The binder covers a surface of the addiction module toxin RelE from Sphingomonas that runs along an arginine-rich helix, across a loop bearing aromatic side chains, and onto neighbouring strand residues. The binder is an antibody Fv, and numbering is sequential along each chain shown. Its heavy and light chain residues carry the prefixes H: and L:, while target residues have none. All structures and outcomes here come from computation, and no affinity has been measured.

Target sequence: MSRIDWTVPALEDLRAIDRWLHKNATPDVAVSIITRIRARARFLEDFPHGGRPHRDGLRILRVIGTSYLIRYRIVADAVQVLRVHHEREDWFVEP

Starting design: VH: QVQLQQSGAELVKPGASVKLSCKASGYDLEFDIMYWVKQRPGQGLEWIGEIIPGNGVTNFNEKFKSKATLTVDKSSSTAYMQLSSLTSEDSAVYYCTRVGAGLYWGQGTLVTVSA VL: DIQMTQSPASLSVSVGETVTITCRASENIHDELAWYQQKQGKSPQLLVYAAKYLADGVPSRFSGSGSGTQYSLKINSLQSEDFGSYYCQHFYDYPFTFGGGTKLEIK

The two are predicted to dock like this:
């Protein structure tokens, strides 16, 4: 079982997603999406290879039931969640 | 250590309802998503649906949408599934599990519908 | 709904043999597939996640492979404790359907 480390950029991504969903959808949708993102990240505690390989040793995990992706890497005893972004936002952002 | 403890076996009559429970321990249910699975003898496994404890929002396999009702009591970390209008087709073992690959499964609850 | 077609439905084999079980999805599931083993009277237990990664504690004689719509579980050098039922399940899109199962009997 791996520890989940959220980077500051990843936590800021969650807050931005939450604000966007409250403004452009409903509170129920916002709660649902954020919960799925957090639960999906916790899935990596037991299944660190659950995401597909990406360049530079990174991995990408699809958040089931949403259009969001988690970008992460596996380091020693931890999974580092680097970014969370919408699948149509395929920008590379340095952590 | 995560554990999912399900309620005991049920013997019920056709037309009745039954409410099954799944208590989570070693894990905060509020920050996870639970789903339920049906297994009839000789018919394999069927995904019933899931619930998000934070707001009670559910997503169902259409086959079970009118049969099953999912709820959560966050204070007791317990998820519930109520099955209504029971028929012999509802006789099965029912499992609760975490969303995703299902590393943590409850031990199952046998429901027997008998006249 | 994405349908999972699992084969064979049953298989009778001897200890030491190599077994392959397959699942075909009705559409691309992008490796979002798990394999389970279920012993009689027990809950299913995860063997493989993300099509090819072994869950913790699973013996290395088990392996998963495949991509797209075609996936396989292989058991090398079958042991007596490996008999039981095996299921695949996809997690790509709702509902998360299972394959029909494979009953593995030791000859």
């Amino acid at each position: 079982m791996s520890r989940i480390d959220w980077t500051v950029p990843a936590l800021e991504d969650l807050r931005a997603i939450d604000r966007w969903l409250h403004k452009n959808a409903t509170p129920d949708v916002a709660v649902s999406i954020i919960t799925r993102i957090r639960a999906r990240a916790r899935f990596l505690e037991d299944f660190p290879h659950g995401g597909r390989p990406h360049r530079d040793g990174l991995r990408i995990l699809r958040v089931i039931g949403t259009s969001y992706l988690i970008r992460y890497r596996i380091v020693a005893d931890a999974v580092q969640v680097l970014r969370v972004h919408h699948e149509r936002e395929d920008w590379f952002v340095e952590p | 250590q995560v554990q999912l403890q399900q309620s005991g076996a049920e013997l019920v009559k056709p037309g009745a309802s039954v409410k099954l429970s799944c208590k989570a321990s070693g894990y905060d249910l509020e920050f996870d998503i639970m789903y339920w699975v049906k297994q009839r003898p000789g018919q394999g496994l069927e995904w019933i649906g899931e619930i998000i404890p934070g707001n009670g929002v559910t997503n169902f396999n259409e086959k079970f949408k009118s049969k099953a009702t999912l709820t959560v009591d966050k204070s007791s970390s317990t998820a519930y599934m109520q099955l209504s209008s029971l028929t012999s087709e509802d006789s099965a073992v029912y499992y609760c599990t975490r969303v995703g690959a299902g590393l943590y499964w409850g031990q199952g609850t046998l429901v027997t519908v008998s006249a | 709904d994405i349908q999972m077609t699992q084969s064979p439905a049953s298989l009778s084999v001897s200890v030491g043999e190599t077994v392959t079980i397959t699942c075909r999805a009705s559409e691309n599931i992008h490796d979002e597939l798990a394999w389970y083993q279920q012993k009689q009277g027990k809950s299913p237990q995860l063997l493989v996640y993300a099509a090819k990664y072994l869950a913790d504690g699973v013996p290395s004689r088990f392996s998963g492979s495949g991509s797209g719509t075609q996936y396989s579980l292989k058991i090398n050098s079958l042991q007596s404790e490996d008999f039981g039922s095996y299921y695949c399940q996809h997690f790509y899109d709702y509902p998360f359907t299972f394959g029909g199962g494979t009953k593995l009997e030791i000859k």

In the starting model, the heavy chain follows the helix from D28 to D46, while the light chain covers the F47 to G50 loop and reaches R59, R62, I64 and G65. Each mutant is made from the current lead, initially this design, and compared with it.

The first mutant combines H:G54S and L:Y49H. H:G54 grazes V31, while the framework residue L:Y49 lies against F47, H49 and G50 and hydrogen-bonds to the H49 backbone. The prediction is a worse binder. The serine only brushes V31 and T35, and the histidine meets F47 and P48 without the hydrogen bond. The salt bridge from H:R98 to D46 and the packing of H:L103 on F47 also disappear. The shorter ring may fit the loop poorly, although the changes are not separated here.

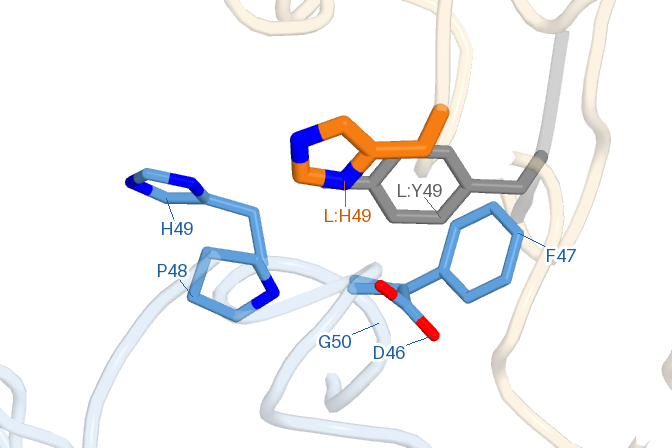
L:Y49H beside target residues D46 to G50, with the old side chain in gray, the new one in orange and the target in blue. Only one of the repeated predictions is pictured each time, with dashes for its possible hydrogen bonds; some don't hold up in repeat predictions, and the text doesn't count them.

L:Y49W puts a larger aromatic against the same loop. When assessed, this mutant is predicted to underperform the current lead by a wide margin. No reliable bound arrangement emerges, so its contacts are unknown, but the indole may be too bulky and cannot reproduce tyrosine's hydroxyl.

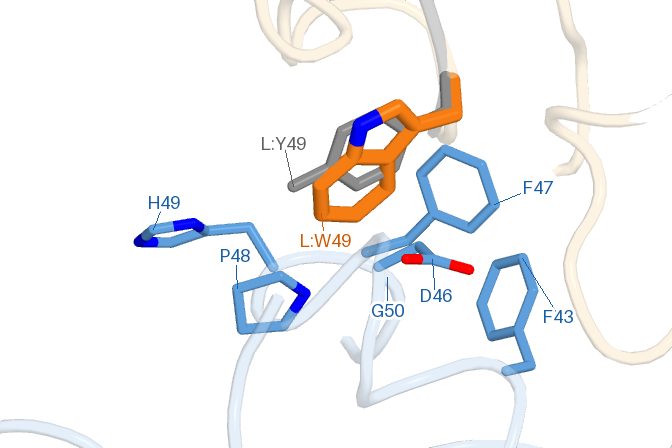
L:Y49W overlaid on the lead's pose, near F43 and D46 to G50.

H:V99D and H:G100S alter CDR-H3 residues that have no consistent contact with the target. Following these changes, the binder is predicted to bind more strongly, and it becomes the current lead. The aspartate still has no stable partner and the serine only skims F43 and F47, but H:A101 now packs on F43, while H:R98 loses its salt bridge to D46. A shift in the loop or added negative charge near the basic helix could help, though the contacts establish neither.

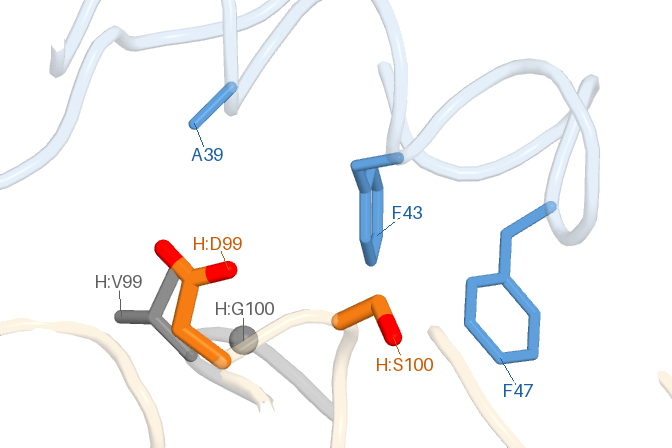
H:V99D and H:G100S near A39, F43 and F47.

The next mutant pairs L:Y49L with L:Y94V. The former tyrosine covers F47, H49 and G50, and the latter, in CDR-L3, hydrogen-bonds to R36 and rests on I64 and G65. The result is a much worse predicted binder. The leucine meets F43 instead, the valine has no lasting contact, and H:A101 leaves F47. New packing of L:E32 on R62 and L:F91 on I64 does not compensate, probably because both aliphatic replacements lack tyrosine's reach and polar tip.

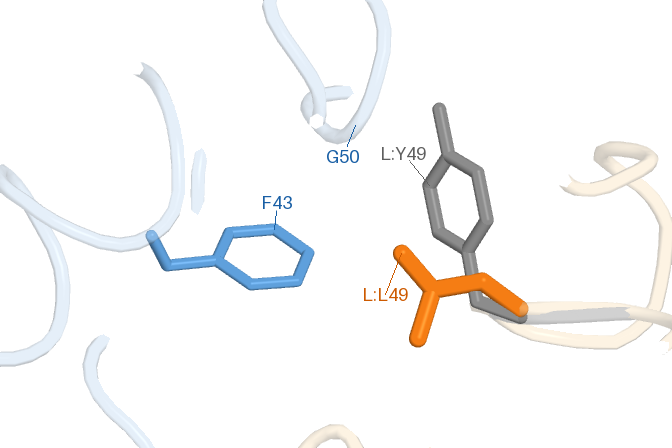
L:Y49L near F43 and G50, with the earlier binder overlaid on the new pose.

H:N55L and L:E32R replace polar contacts on both chains. H:N55, in CDR-H2, packs on V31 and hydrogen-bonds to S32 and the D28 backbone, while L:E32, in CDR-L1, forms salt bridges with R40 and R62. The mutant falls far behind the current lead in the prediction, and cannot be placed on the target with confidence. Leucine cannot make the asparagine's hydrogen bonds, and an arginine facing target arginines is likely to be repelled.

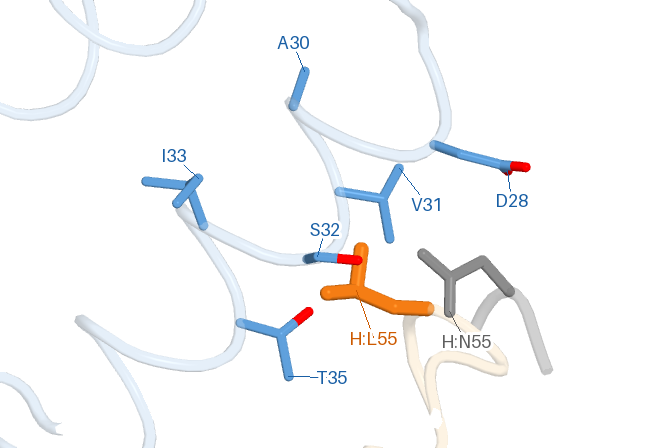
H:N55L overlaid on the lead's pose, near D28, V31 and S32.

H:N55L then appears with L:D93E, whose original aspartate lightly touches R62. Following these changes, predicted binding is weaker. The leucine packs on D28, V31 and S32, the glutamate finds no regular partner, and H:Y104 settles against D46. Packing seems a poor substitute for the lost hydrogen bonds, although L:D93E may contribute. The milder decline also suggests that L:E32R adds to the damage in the preceding mutant.

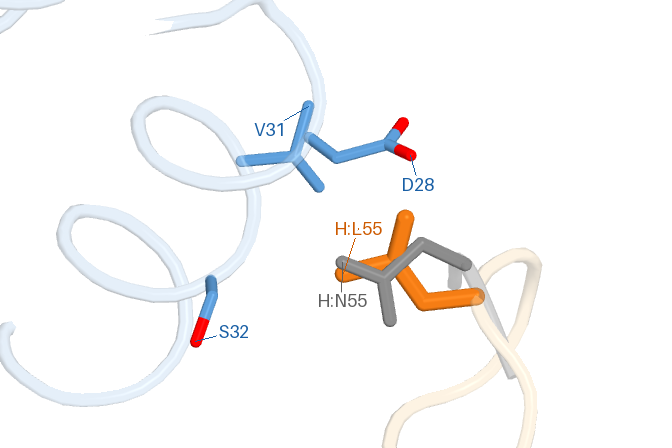
H:N55L against D28, V31 and S32.

H:F31Y and H:Y104F add one aromatic hydroxyl and remove another. H:F31, in CDR-H1, hydrogen-bonds to R42 through its backbone, and H:Y104 grazes M1 and D46. The prediction is essentially no change in binding, so the lead is kept. The new tyrosine only skims T35, R38, A39 and R42, and the phenylalanine brushes D46, suggesting that neither hydroxyl has much to do.

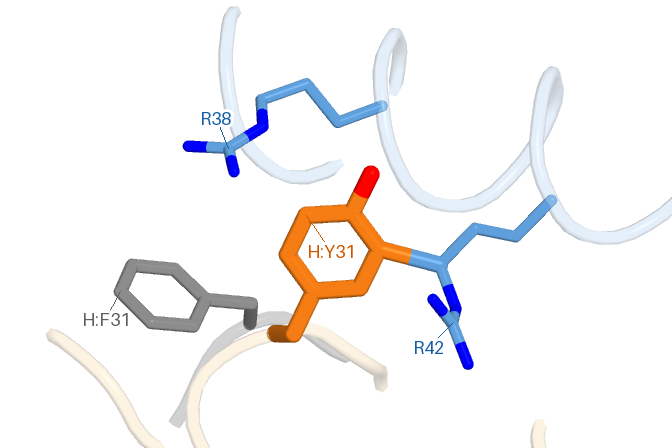
H:F31Y near R38 and R42.

L:Y53S and L:F96L remove light chain rings. L:Y53, in CDR-L2, packs on H49 and hydrogen-bonds to R59, while L:F96, in CDR-L3, rests on I64. This mutant is predicted to perform much like the current lead and is not adopted. The smaller residues make only slight contact with H49 and I64, respectively, while H:Y104 gains packing on D46 and L:Y94 on R36. These rings appear dispensable, unless the new contacts offset their loss.

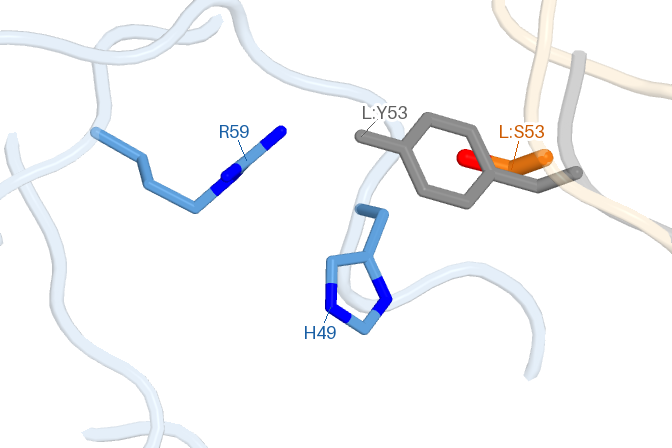
L:Y53S near H49 and R59.

H:G102I and H:L103G move a hydrophobic side chain one place along CDR-H3. H:G102 has no persistent contact, whereas H:L103 lies on D46 and F47. Following the pair, the modelled binding is stronger, and the mutant becomes the current lead. The isoleucine packs on both F43 and F47, which H:A101 relinquishes, and the new glycine grazes F47. H:S100 gains packing on R42 as H:D32 loses a salt bridge to it. Position 102 plausibly offers a better approach to the phenylalanines, though the glycine may also help the loop adjust.

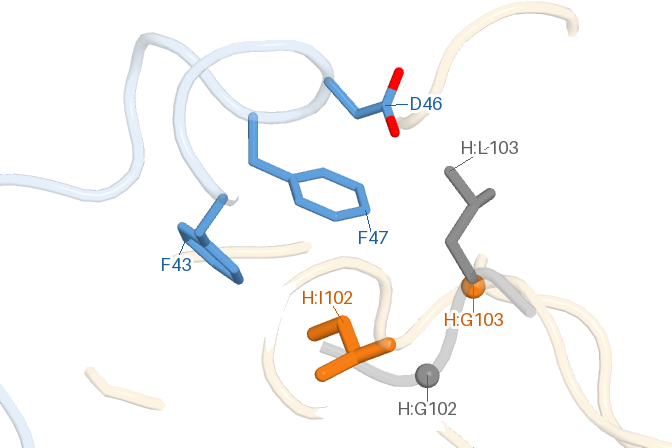
H:G102I and H:L103G near F43, D46 and F47.

L:E32F replaces the glutamate that forms a salt bridge with R62 in this lead. It gives a far worse predicted binder. The phenylalanine merely brushes G50 and R52. Because the change is made alone, it supports the inference that this position needs a negative charge, as the earlier arginine mutant also suggests.

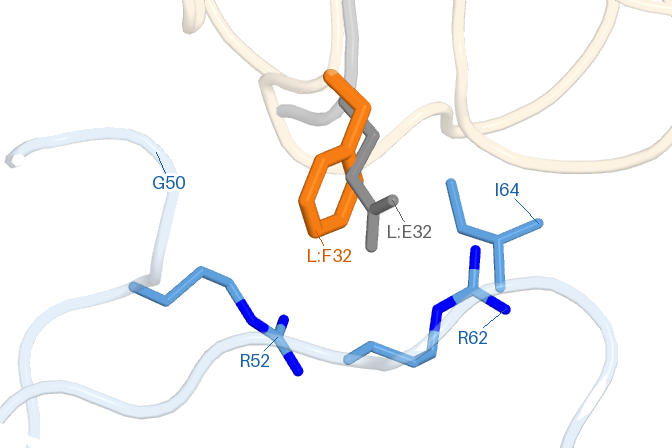
L:E32F near G50, R52, R62 and I64.

H:F31E replaces a ring that now sits loosely by T35, R38, A39 and R42. The mutant is predicted to outperform the current lead and takes its place. The glutamate packs on R42 and forms a salt bridge with it, and H:D99 now engages R40 through a salt bridge and a backbone hydrogen bond. An acid appears to suit this basic stretch of helix better than either aromatic does.

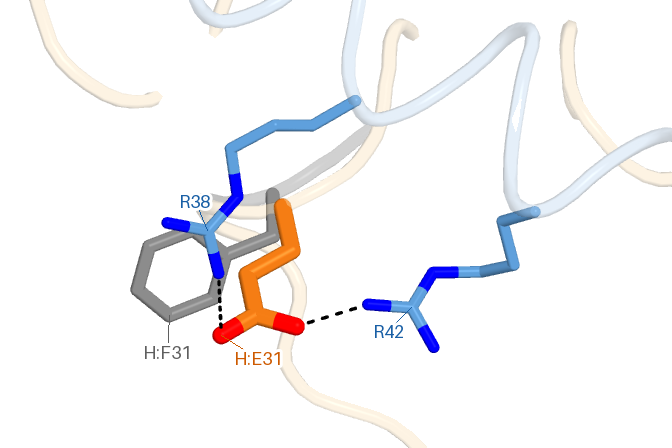
H:F31E beside R38 and R42.

L:Y49H is next made alone, with the tyrosine covering F47, H49 and G50 and bonded to the H49 backbone. Following this change, the binder is expected to bind much more weakly. The histidine retains only F47, and H:D99 loses its hold on R40. Histidine is thus unfavorable by itself, perhaps because the tyrosine helps seat the whole Fv.

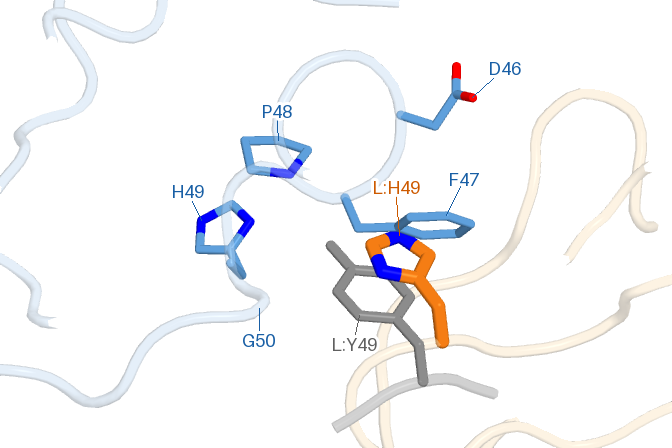
L:Y49H beside D46 to G50.

H:I33K and H:I102L alter the isoleucines that rest, respectively, on R36 and on F43 and F47. The prediction is a much worse binder, with no dependable model of the complex. Repulsion between the lysine and R36 is a likely cause, but the leucine's different branching cannot be excluded.

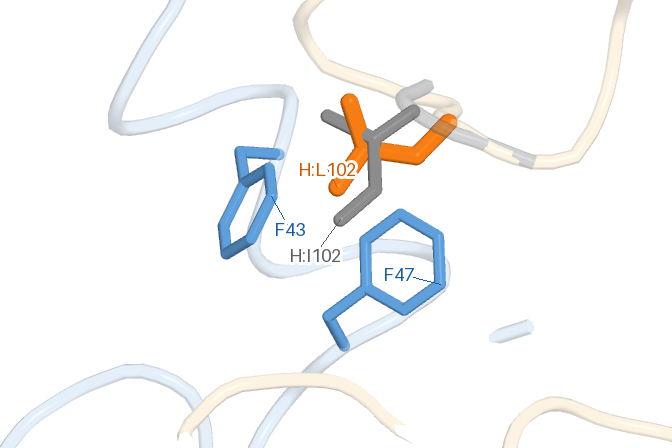
H:I102L overlaid on the lead's pose, near F43 and F47.

L:A51G removes a methyl group from a CDR-L2 residue with no regular target contact. The mutant is computed to perform about as well as the current lead, which is retained. The glycine likewise stays clear of the target, which probably explains the indifference.

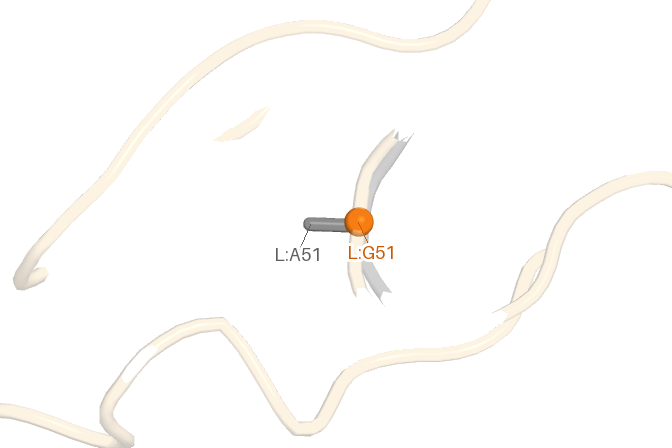
L:A51G, with no target residue close enough to be drawn.

H:E30R and H:E31S replace adjacent acids in CDR-H1. H:E30 grazes T35, and H:E31 packs and pairs with R42. Following these changes, predicted binding weakens. The arginine still only brushes T35, and the serine offers R42 a hydrogen bond in place of the salt bridge. Both changes make the loop more positive beside a basic helix, and either may be responsible.

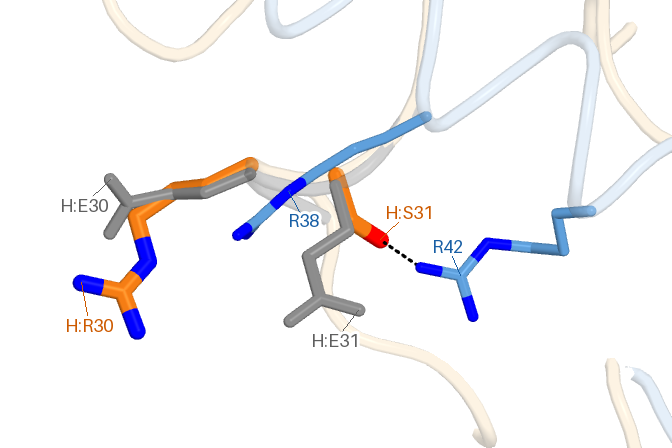
H:E30R and H:E31S near R38 and R42.

L:Y49D and L:D56E change the tyrosine on the F47 to G50 loop and an aspartate in slight contact with M1. The outcome is a far worse predicted binder, whose position on the target is unresolved. The tyrosine's loss is the likelier cause, since a short, charged side chain is ill suited to covering F47.

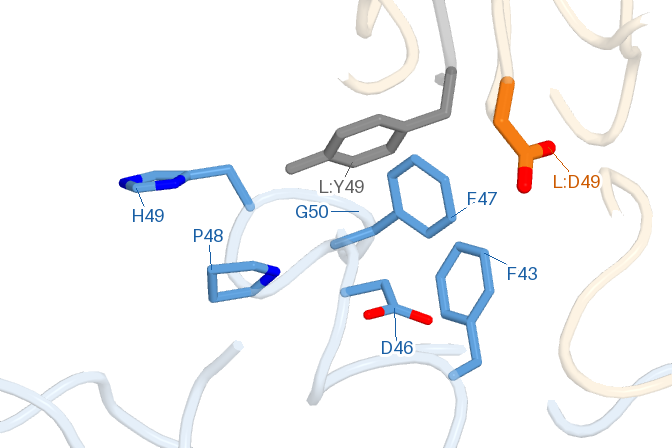
L:Y49D overlaid on the lead's pose, near F43 and D46 to G50.

H:I33V shortens the residue packed on R36, while L:Y49H again replaces the tyrosine on the loop. This mutant is predicted to fall well short of the current lead. The valine keeps R36, but the histidine sits on F43 and F47 without the backbone hydrogen bond. H:D99 releases R40 and L:Y94 leaves I64, while H:Y104 and L:F91 gain packing on D46 and I64, respectively. L:Y49H alone causes a large decline, so little can be concluded about the valine.

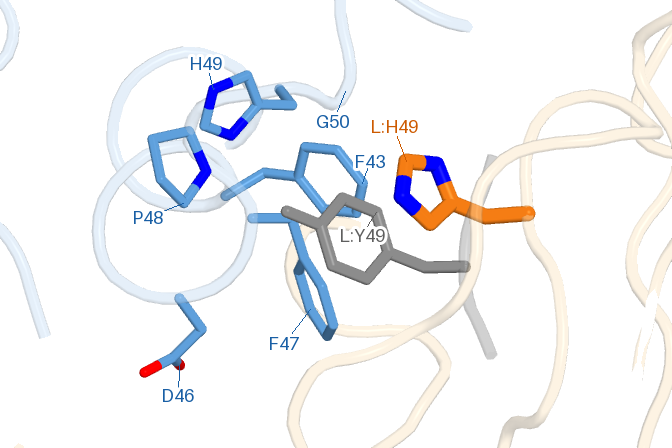
L:Y49H near F43 and D46 to G50.

The best design overall carries H:F31E, H:V99D, H:G100S, H:G102I and H:L103G, with the light chain unchanged. It is predicted to bind far better than the starting design, through a confidently modelled interface.

Final design: VH: QVQLQQSGAELVKPGASVKLSCKASGYDLEEDIMYWVKQRPGQGLEWIGEIIPGNGVTNFNEKFKSKATLTVDKSSSTAYMQLSSLTSEDSAVYYCTRDSAIGYWGQGTLVTVSA VL: DIQMTQSPASLSVSVGETVTITCRASENIHDELAWYQQKQGKSPQLLVYAAKYLADGVPSRFSGSGSGTQYSLKINSLQSEDFGSYYCQHFYDYPFTFGGGTKLEIK

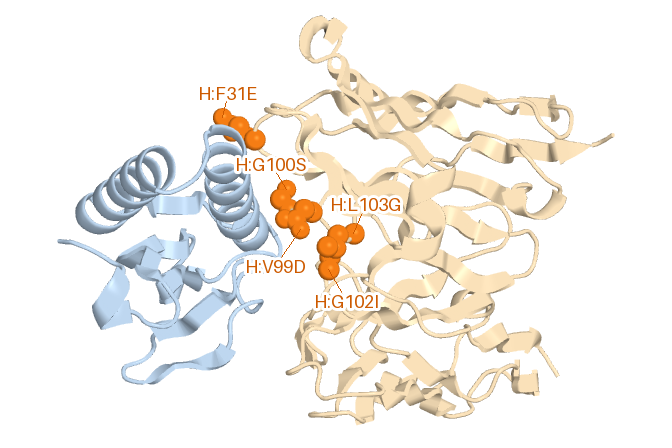
The final complex, with the target in pale blue, the binder in pale orange and side chains that differ from the start as orange spheres.

The predictions favor a binder that meets this target's arginines with acids and covers its phenylalanines with well-placed nonpolar groups. The best-supported choices are glutamate at H:31 for R42, glutamate at L:32 for R62, and tyrosine at L:49, which spans F47, H49 and G50 and bonds to the loop backbone. Evidence from paired changes also favors aspartate and serine at H:99 and H:100 near R40 and R42, isoleucine at H:102 on F43 and F47 with glycine after it, and a hydrogen-bonding asparagine at H:55 for D28 and S32. In the model, R36 is held by H:E50, L:Y94 and the nonpolar H:I33, whereas L:51, L:53, L:96 and H:104 appear more tolerant. The predictions argue against replacing L:Y49, trading salt bridges or hydrogen bonds for hydrophobic bulk, and introducing positive charge at H:30, H:33 or L:32.